# Variants of a 63-residue minibinder against a CheW-like domain from Suttonella

A phenylalanine on a target helix gives this site its character: it offers an aromatic, greasy surface on a helix that elsewhere carries several arginines. The target is a CheW-like domain from Suttonella, a member of a family best known for linking chemoreceptors to their kinase in bacterial chemotaxis. The complexes described here are computer models, and the binding effects are predictions drawn from those models, not laboratory measurements.

Target sequence: MSADVQADASPFQTLLHYAEMSRERREMRVNHGDYTDGYLAFNVSDDYYLIGMTQVLEVATDVGNITPLPFSPNWLLGLTSHRSEVYSVVDFGRFLGKKSRPTTGRQQIKNFILLRDVGQGYILKVDHVYGIRSCEIGLLQSQYGWIDGHAHMEEKDWMRINLANLVADTAFVQSIQ

Starting binder sequence: MEIVRVTFTVDGDDIELTIDMSPDAARDFLRALGDEFREEADRTGDPSFRQIYIGLKVLAQNL

In silico complex, binder last:
């Protein structure tokens, strides 16, 4: 009868309890620095990515009006504002040179990941967001300077994005300027 | 009525919720629950609350 606690408490109180337990266990695990805040897992086409939760501000299906920029590449959709902050909206599939749209009537509403790096906001439009994962990251040398690790989980290979390197990548920077 | 089972991770722990609601009602429930944790995350700065908020929001979006 492991569910009695759940039956007696509201879902809110149950999750508060887990958050407190997680904080206490984080303090207990400090000796190795094993503890991470986790990664947001998402995909574009058949490529699977992780980005650190410390950089994720929001996940949304709508980001409002996007103001296109002149002379921008097709992957830079433009600018939008969210809660008084300006974000550059990036179609991540187009940036990667892929078709990011599903081809069936099962298409989910558009998925956007709102990110912040050193005071600048970015929104990645992606295909699907799977949720938060906790996993060990193996070091990886990639042809992309903004991929700095990987994990194998759920029968897939996931590539960790280094956001600072992504937004500093020459292809990314030259298209904004 | 379908039983909605959802799983998400908080600080390395997988948490499963079983919700006896239609998908539309479960979606609304998960959004409302997530909004409560967003308020707590904003108030406290505790990363666990933000992970719960984002996790619940993604679960609602994926129903």
């Amino acid at each position: 009868m492991s569910a009695d606690v759940q039956a007696d408490a509201s879902p809110f109180q149950t999750l508060l309890h887990y958050a407190e337990m997680s904080r206490e266990r984080r303090e207990m695990r400090v000796n190795h620095g094993d503890y991470t805040d986790g990664y947001l897992a998402f995909n574009v086409s058949d490529d699977y990515y992780l980005i650190g939760m410390t950089q994720v501000l929001e996940v949304a299906t709508d980001v409002g009006n996007i103001t296109p920029l002149p002379f921008s590449p097709n992957w830079l959709l433009g600018l939008t504002s969210h809660r008084s902050e300006v974000y550059s909206v990036v179609d991540f599939g187009r940036f990667l040179g892929k078709k990011s749209r599903p081809t069936t009537g099962r298409q989910q509403i558009k998925n956007f990941i709102l990110l912040r790096d050193v005071g600048q906001g970015y929104i990645l439009k992606v295909d699907h967001v799977y949720g938060i994962r906790s996993c060990e990251i193996g070091l990886l040398q990639s042809q992309y300077g903004w991929i700095d690790g990987h994990a194998h989980m759920e029968e897939k290979d996931w590539m960790r994005i280094n956001l600072a390197n992504l937004v500093a990548d020459t292809a990314f920077v030259q298209s904004i300027q | 009525m379908e039983i909605v089972r959802v799983t998400f991770t908080v600080d390395g722990d997988d948490i499963e919720l079983t919700i006896d609601m239609s998908p539309d009602a479960a979606r609304d429930f998960l959004r409302a629950l997530g909004d409560e944790f967003r308020e707590e995350a904003d108030r406290t700065g505790d990363p666990s609350f933000r992970q719960i908020y984002i996790g619940l929001k993604v679960l609602a979006q994926n129903l």

The phenylalanine is the target's F12. Together with the target's P11, L15, L16 and A19, it forms a nonpolar strip facing the binder's F8, I15, F29, L33, F37, F49, I52 and L56. Around that strip lie the target's arginines R23, R25 and R26, which pair with the binder's D46, D13 and D11. A second nonpolar patch, built from the target's M53, V56, V59, V129, G131 and I132, receives the binder's second helix, chiefly through I54 and V58. The target's E58 adds a negative charge, met by the binder's R38 and K57.

Each variant below is compared with the parent, the best design at that point. A variant becomes the new parent only if it is predicted to bind better.

## 1. L33Q

L33 sits on the binder's first helix and packs against the target's P11, F12 and L15. The replacement exchanges this nonpolar side chain for a polar one of similar length. It is predicted to be harmless, leaving affinity about level, and the parent stays as it is. Q33 keeps only the F12 contact, and the binder's I15 loses its contact with L15. The remaining nonpolar side chains around F12 probably cover the loss.

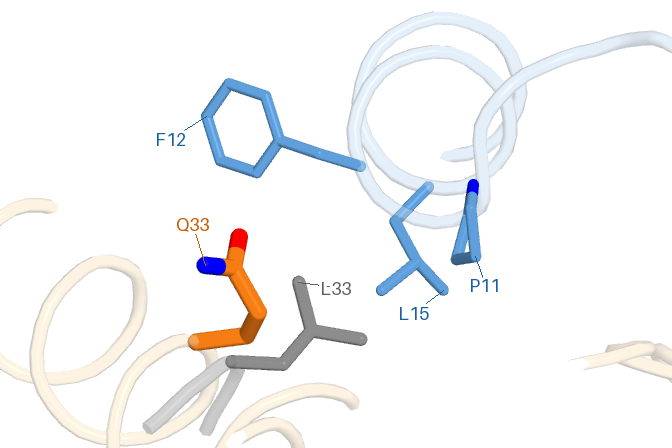
Close-up of L33Q with the target's P11, F12 and L15; the old side chain is gray, the new one orange and the target's residues blue. Here and below, any dashes link polar atoms that lie close in one sampled model; the text follows the consensus of the predictions, so the two can differ.

## 2. Q61M

Q61 lies near the end of the binder's second helix and touches only the target's T61. The replacement puts a longer, nonpolar methionine there. This variant is a better predicted binder and becomes the new parent. M61 reaches the target's V59 and A60 as well as T61, and the binder's I54 also gains contact with V59. A nonpolar side chain likely suits this largely nonpolar stretch better than an amide does.

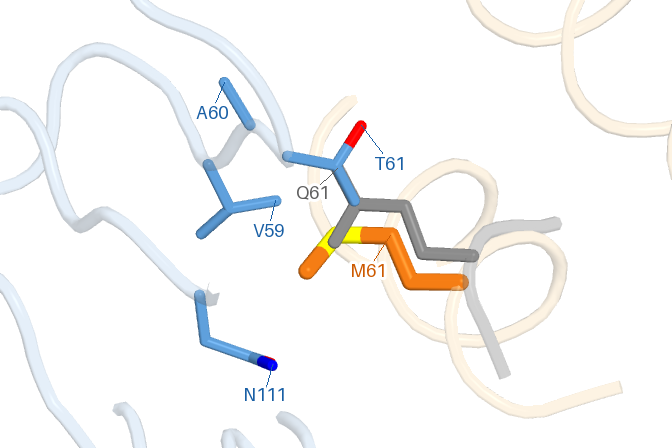
Close-up of Q61M with the target's V59, A60, T61 and N111.

## 3. E36K

E36, on the binder's first helix, rests against the target's F12. The replacement reverses its charge from negative to positive. Predicted affinity falls, so the parent is kept. K36 still touches F12, but elsewhere the binder's T9 loses I132, and the backbone of D11 loses its hydrogen bond to R29. A positive charge may be unwelcome on a face that meets so many target arginines, although the contact at position 36 itself barely changes.

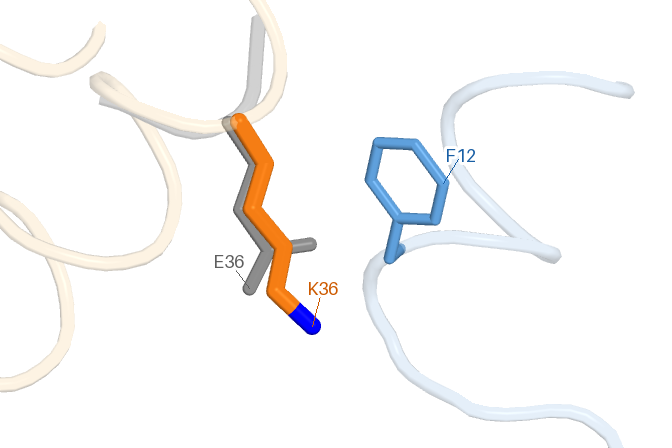
Close-up of E36K with the target's F12.

## 4. T9I

T9 is on the binder's first strand, in contact with the target's I132. The replacement swaps a small polar side chain for a larger, branched nonpolar one. Its predicted effect is neutral, and the parent does not change. I9 holds the same I132 contact, while the binder's I54 gives up V59. Any benefit from the extra nonpolar surface seems to be small or offset.

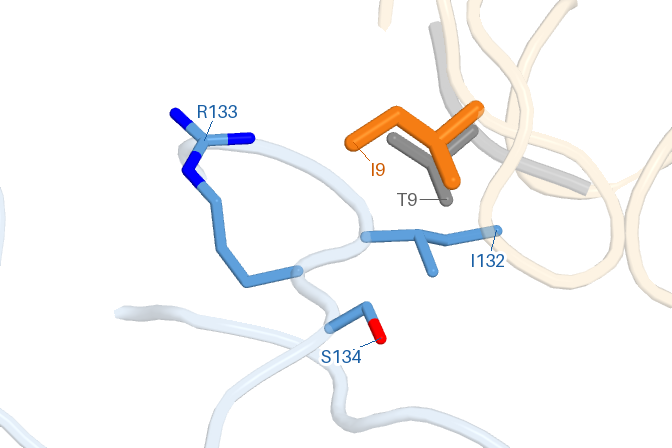
Close-up of T9I with the target's I132, R133 and S134.

## 5. E36V and Q51E

Two replacements are made together. E36 touches the target's F12 from the first helix, and Q51 touches the target's I132 from the second. One change removes a charge, and the other adds one. The pair is predicted to weaken binding, and neither change is carried forward. V36 has only a marginal contact with F12. E51 forms a salt bridge with the target's R26 and keeps I132, but the binder's D11 gives up its own salt bridge with R26 and pairs with R25 and R29 instead. The new acid may therefore compete with D11, though this variant cannot divide the loss between its two changes.

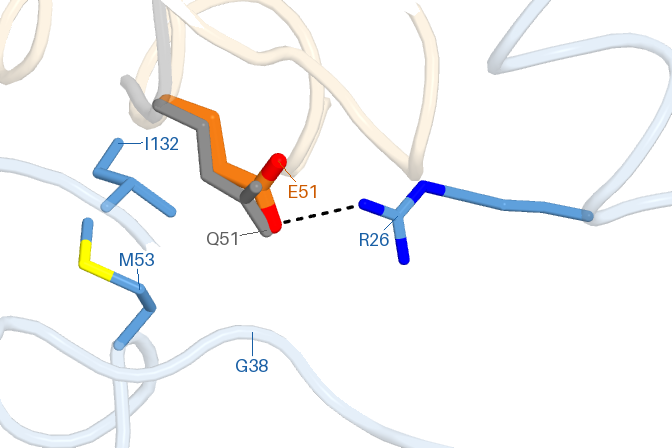
Close-up of Q51E with the target's R26, G38, M53 and I132.

## 6. T9L and R27L

T9 contacts the target's I132, whereas R27, on the binder's first helix, has no steady target contact. Both become leucine. The combination is a poorer predicted binder, and the parent remains in place. L9 spreads over I132, R133 and S134, yet the binder's Q51 loses I132 and V58 loses V59. L27 still touches nothing steadily. The wider reach of L9 perhaps comes at its neighbours' expense, but the two replacements are not separated here.

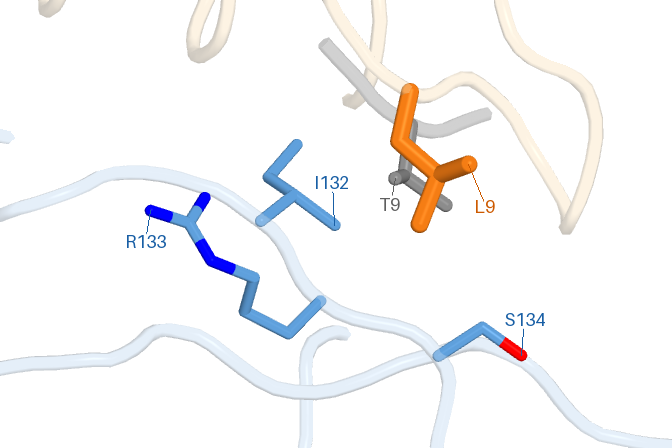
Close-up of T9L with the target's I132, R133 and S134.

## 7. R27K

R27 is replaced alone this time, by the other long, positively charged side chain. In the parent it makes no steady contact with the target. Predicted affinity holds level, and the parent carries on unchanged. K27 also lacks a steady contact, and the only recorded loss is T9 against I132. Keeping the charge at a position outside the main contacts plausibly explains the small effect.

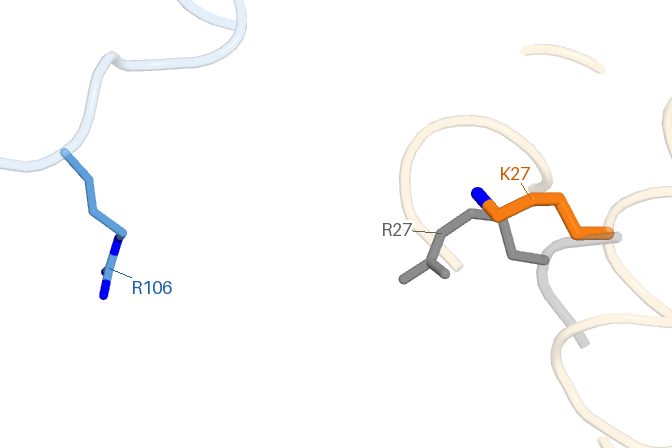
Close-up of R27K with the target's R106.

## 8. F37Y

F37 stands at the centre of the nonpolar strip, where it packs on the target's F12, L15 and L16. The replacement keeps the aromatic ring and adds a hydroxyl group. It is predicted to be harmful, so F37 stays in the parent. Y37 has little more than a glancing contact with L16, and T9 loses I132. The likely reason is that a polar hydroxyl fits poorly among such nonpolar neighbours.

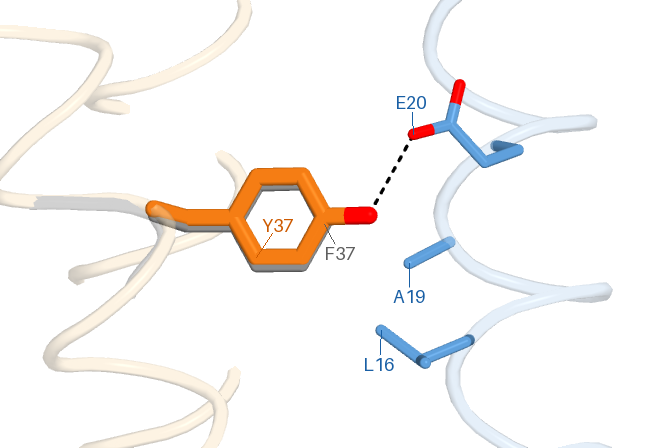
Close-up of F37Y, the old binder laid onto the new pose, with the target's L16, A19 and E20.

## 9. Q51E

Here the Q51 replacement from the fifth variant is made alone. In the parent, Q51 packs on the target's I132. The predicted effect is negative, and the parent keeps its glutamine. E51 pairs with the target's R26 but loses I132. The binder's D11 again moves from R26 to R25 and R29, and its backbone hydrogen bond to R29 disappears. The new salt bridge thus seems to replace an existing one rather than add to it. Q51E is enough to cause a loss without E36V, whose own effect stays unknown.

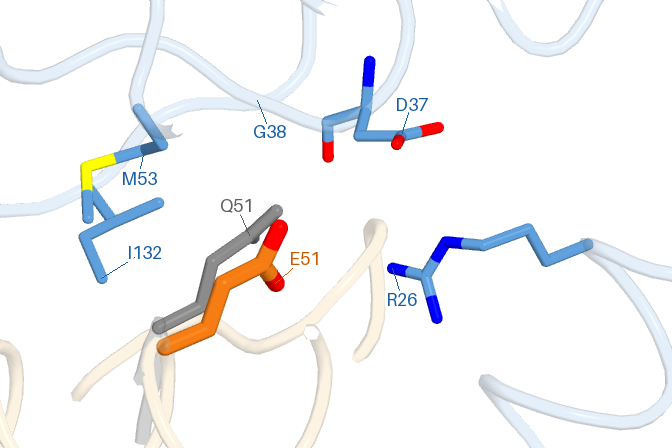
Close-up of Q51E with the target's R26, D37, G38, M53 and I132.

## 10. D35E and I54V

D35, on the binder's first helix, has no steady target contact. I54, on the second, packs on the target's M53, V56 and V59. One replacement lengthens an acidic side chain, and the other trims a nonpolar one. Together they are predicted to strengthen binding, and this variant becomes the parent, with Q61M retained. E35 forms a salt bridge with the target's R83, while V54 keeps all three contacts and adds I132. The longer acid probably gains by reaching an arginine, but the improvement belongs to the pair, since neither change is tested alone.

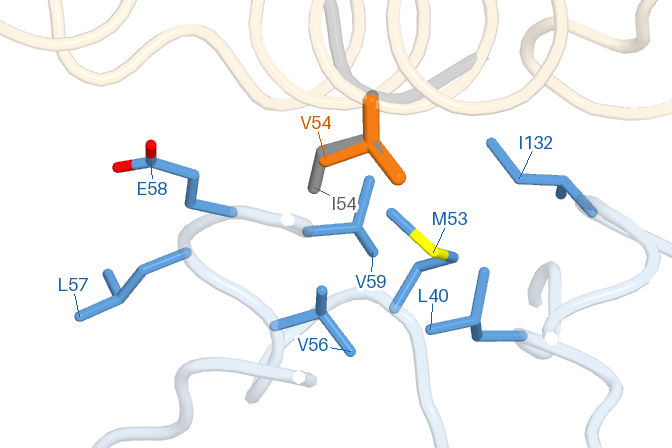
Close-up of I54V with the target's L40, M53, V56, L57, E58, V59 and I132.

## 11. V58T

V58, on the binder's second helix, packs on the target's V59, V129 and G131. Threonine is similar in size but carries a hydroxyl group. The variant is on a par with the parent, which is retained. T58 keeps V129 and G131 and loses V59, while the backbone of the binder's E16 gains a hydrogen bond with the backbone of the target's A3. Similar size may be what makes this exchange tolerable.

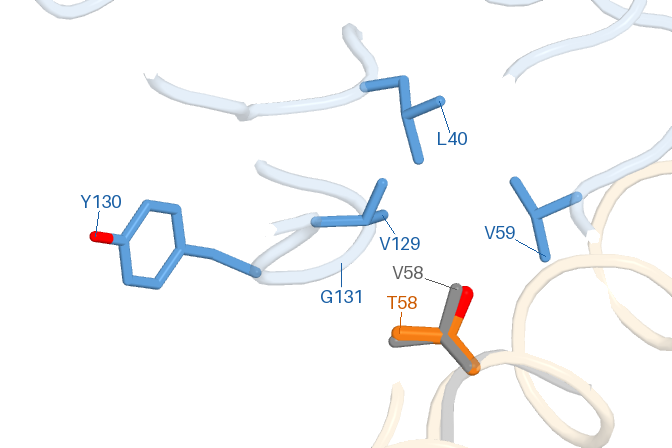
Close-up of V58T with the target's L40, V59, V129, Y130 and G131.

## 12. E36Q

E36 rests on the target's F12. Glutamine keeps its approximate size but removes the charge. This replacement is predicted to be harmless, and the parent still stands. Q36 maintains the F12 contact. Elsewhere, the binder's D13 touches Y18, and the backbones of D14 and E16 form hydrogen bonds with those of the target's M1 and A3. A negative charge at position 36 thus appears unnecessary.

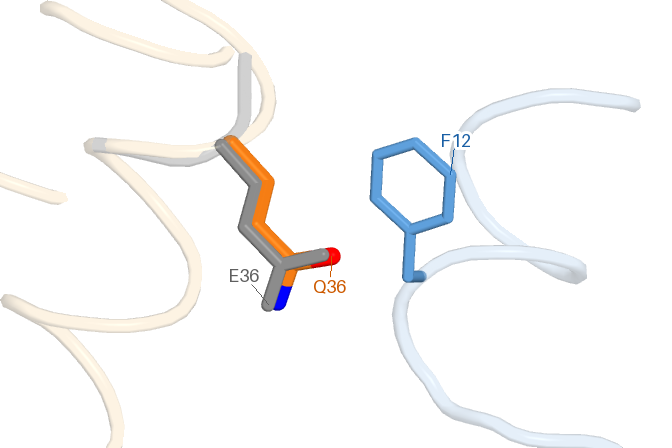
Close-up of E36Q with the target's F12.

## 13. K57S

K57, on the binder's second helix, has a salt bridge with the target's E58, a hydrogen bond to the backbone of V59 and packing against V59. It also lies near the like-charged R83. Serine is short and uncharged. Despite the size of the change, predicted affinity is essentially unaltered, and K57 remains in the parent. S57 has only a faint contact with V59. Relief from the repulsion near R83 may offset the lost attractions.

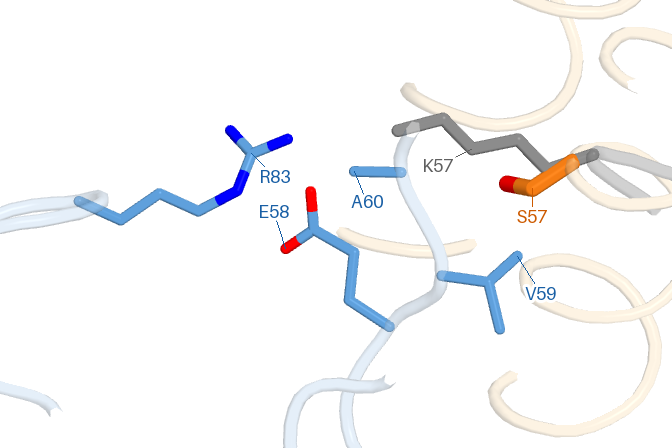
Close-up of K57S with the target's E58, V59, A60 and R83.

## 14. E16P and E36Q

E16, on the binder's second strand, has no steady target contact, and E36 touches the target's F12. The first becomes proline and the second glutamine. The pair is predicted to be harmful, and the parent is kept. Q36 still meets F12, but T9 loses I132, D11 loses its salt bridge with R26, and L33 loses L15. As E36Q alone is harmless against this same parent, suspicion falls on E16P. Proline lacks the backbone N–H that strands commonly use, so it may disturb the binder's own fold.

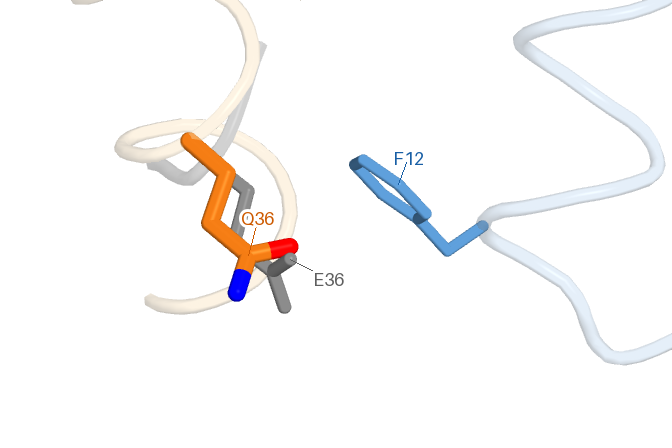
Close-up of E36Q with the target's F12.

## 15. F29Y

F29, on the binder's first helix, packs on the target's P11. Tyrosine again preserves the ring and adds a hydroxyl. No real change in binding is predicted, and the parent goes forward as before. Y29 keeps P11, while the binder's D13 gains packing and a hydrogen bond with Y18. With a single nonpolar contact to preserve, this position probably tolerates the added polarity.

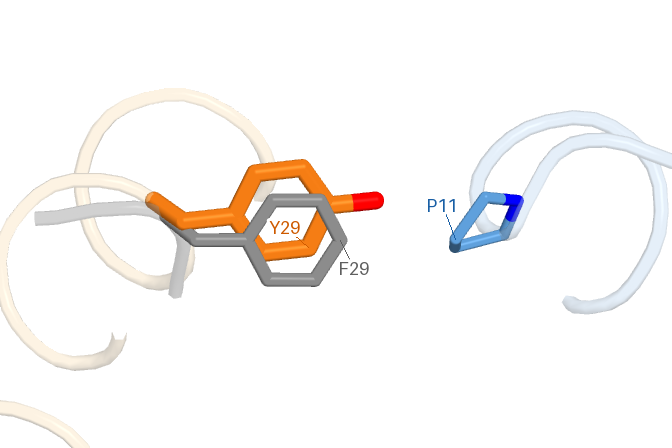
Close-up of F29Y with the target's P11.

## 16. M1S

M1 is the binder's first residue, in a loop with no steady target contact. Serine is smaller and more polar. The variant is predicted to bind about as well as the parent, which is not replaced. S1 has no steady contact either, so a negligible effect is unsurprising.

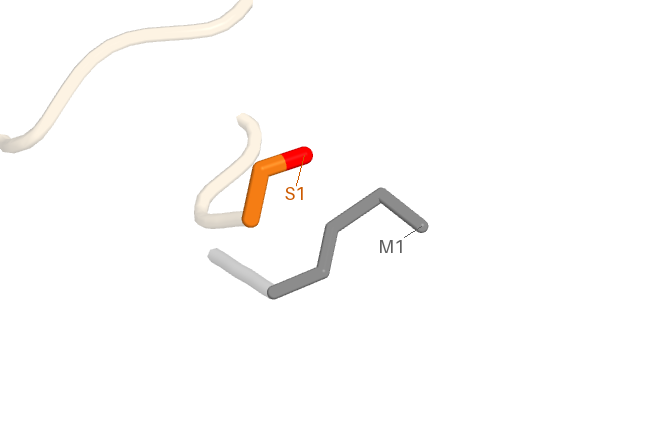
Close-up of M1S, with no target residue close enough to be drawn.

## 17. E16P and F49V

E16 has no steady target contact, while F49, on the binder's second helix, packs on the target's L16 and A19. They become proline and valine. The variant is a poorer predicted binder, and the parent is left intact. V49 only grazes L16 and A19, and I15 loses L15. The smaller side chain likely covers less nonpolar surface, but E16P could also contribute, and the two are not separated.

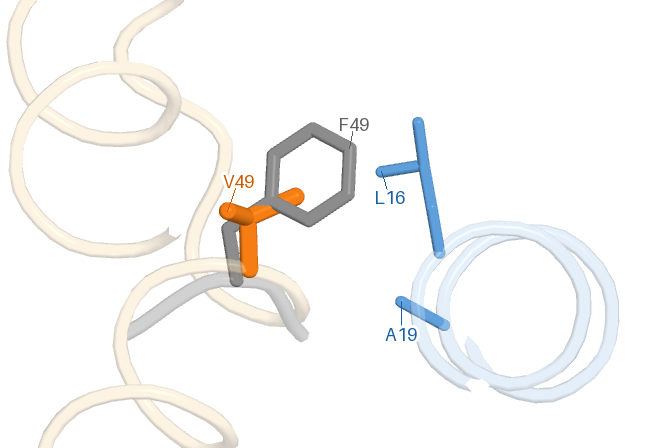
Close-up of F49V with the target's L16 and A19.

## The final design

The overall best is the parent established by the tenth variant: the starting design with Q61M, D35E and I54V. It is predicted to be a far better binder than the starting design, though whether it binds in reality is unknown.

Final binder sequence: MEIVRVTFTVDGDDIELTIDMSPDAARDFLRALGEEFREEADRTGDPSFRQIYVGLKVLAMNL

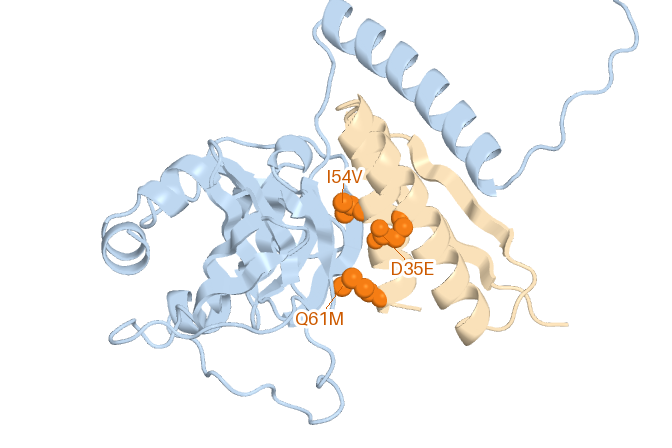
The whole final complex, with the target pale blue, the binder pale orange and the side chains that differ from the start as orange spheres.

## What this target wants from a binder

The predictions favor a nonpolar core against the target's F12, L15, L16 and A19. Position 37 needs a phenylalanine, as even an added hydroxyl is predicted to hurt. Position 49 probably wants a large aromatic, though its only test is clouded by E16P. The edges are more forgiving: F29Y and, in the starting design, L33Q cost little.

On the second patch, a nonpolar side chain at position 61 is favored against the target's V59, A60 and T61. Valine at 54 and glutamate at 35 are favored as a pair, the latter facing R83. Position 58 accepts either valine or threonine.

Charge needs placing with care. The binder's D11 and D13 face target arginines, and an extra acid at 51 appears to disturb that arrangement, so glutamine is preferred there. At 36, glutamate and glutamine serve equally well, while lysine is best avoided. The K57 salt bridge looks dispensable. Proline at 16 is also best avoided, since both variants containing it are predicted to be worse. At 9, isoleucine brings no gain, and leucine remains unresolved because it was tested only alongside R27L.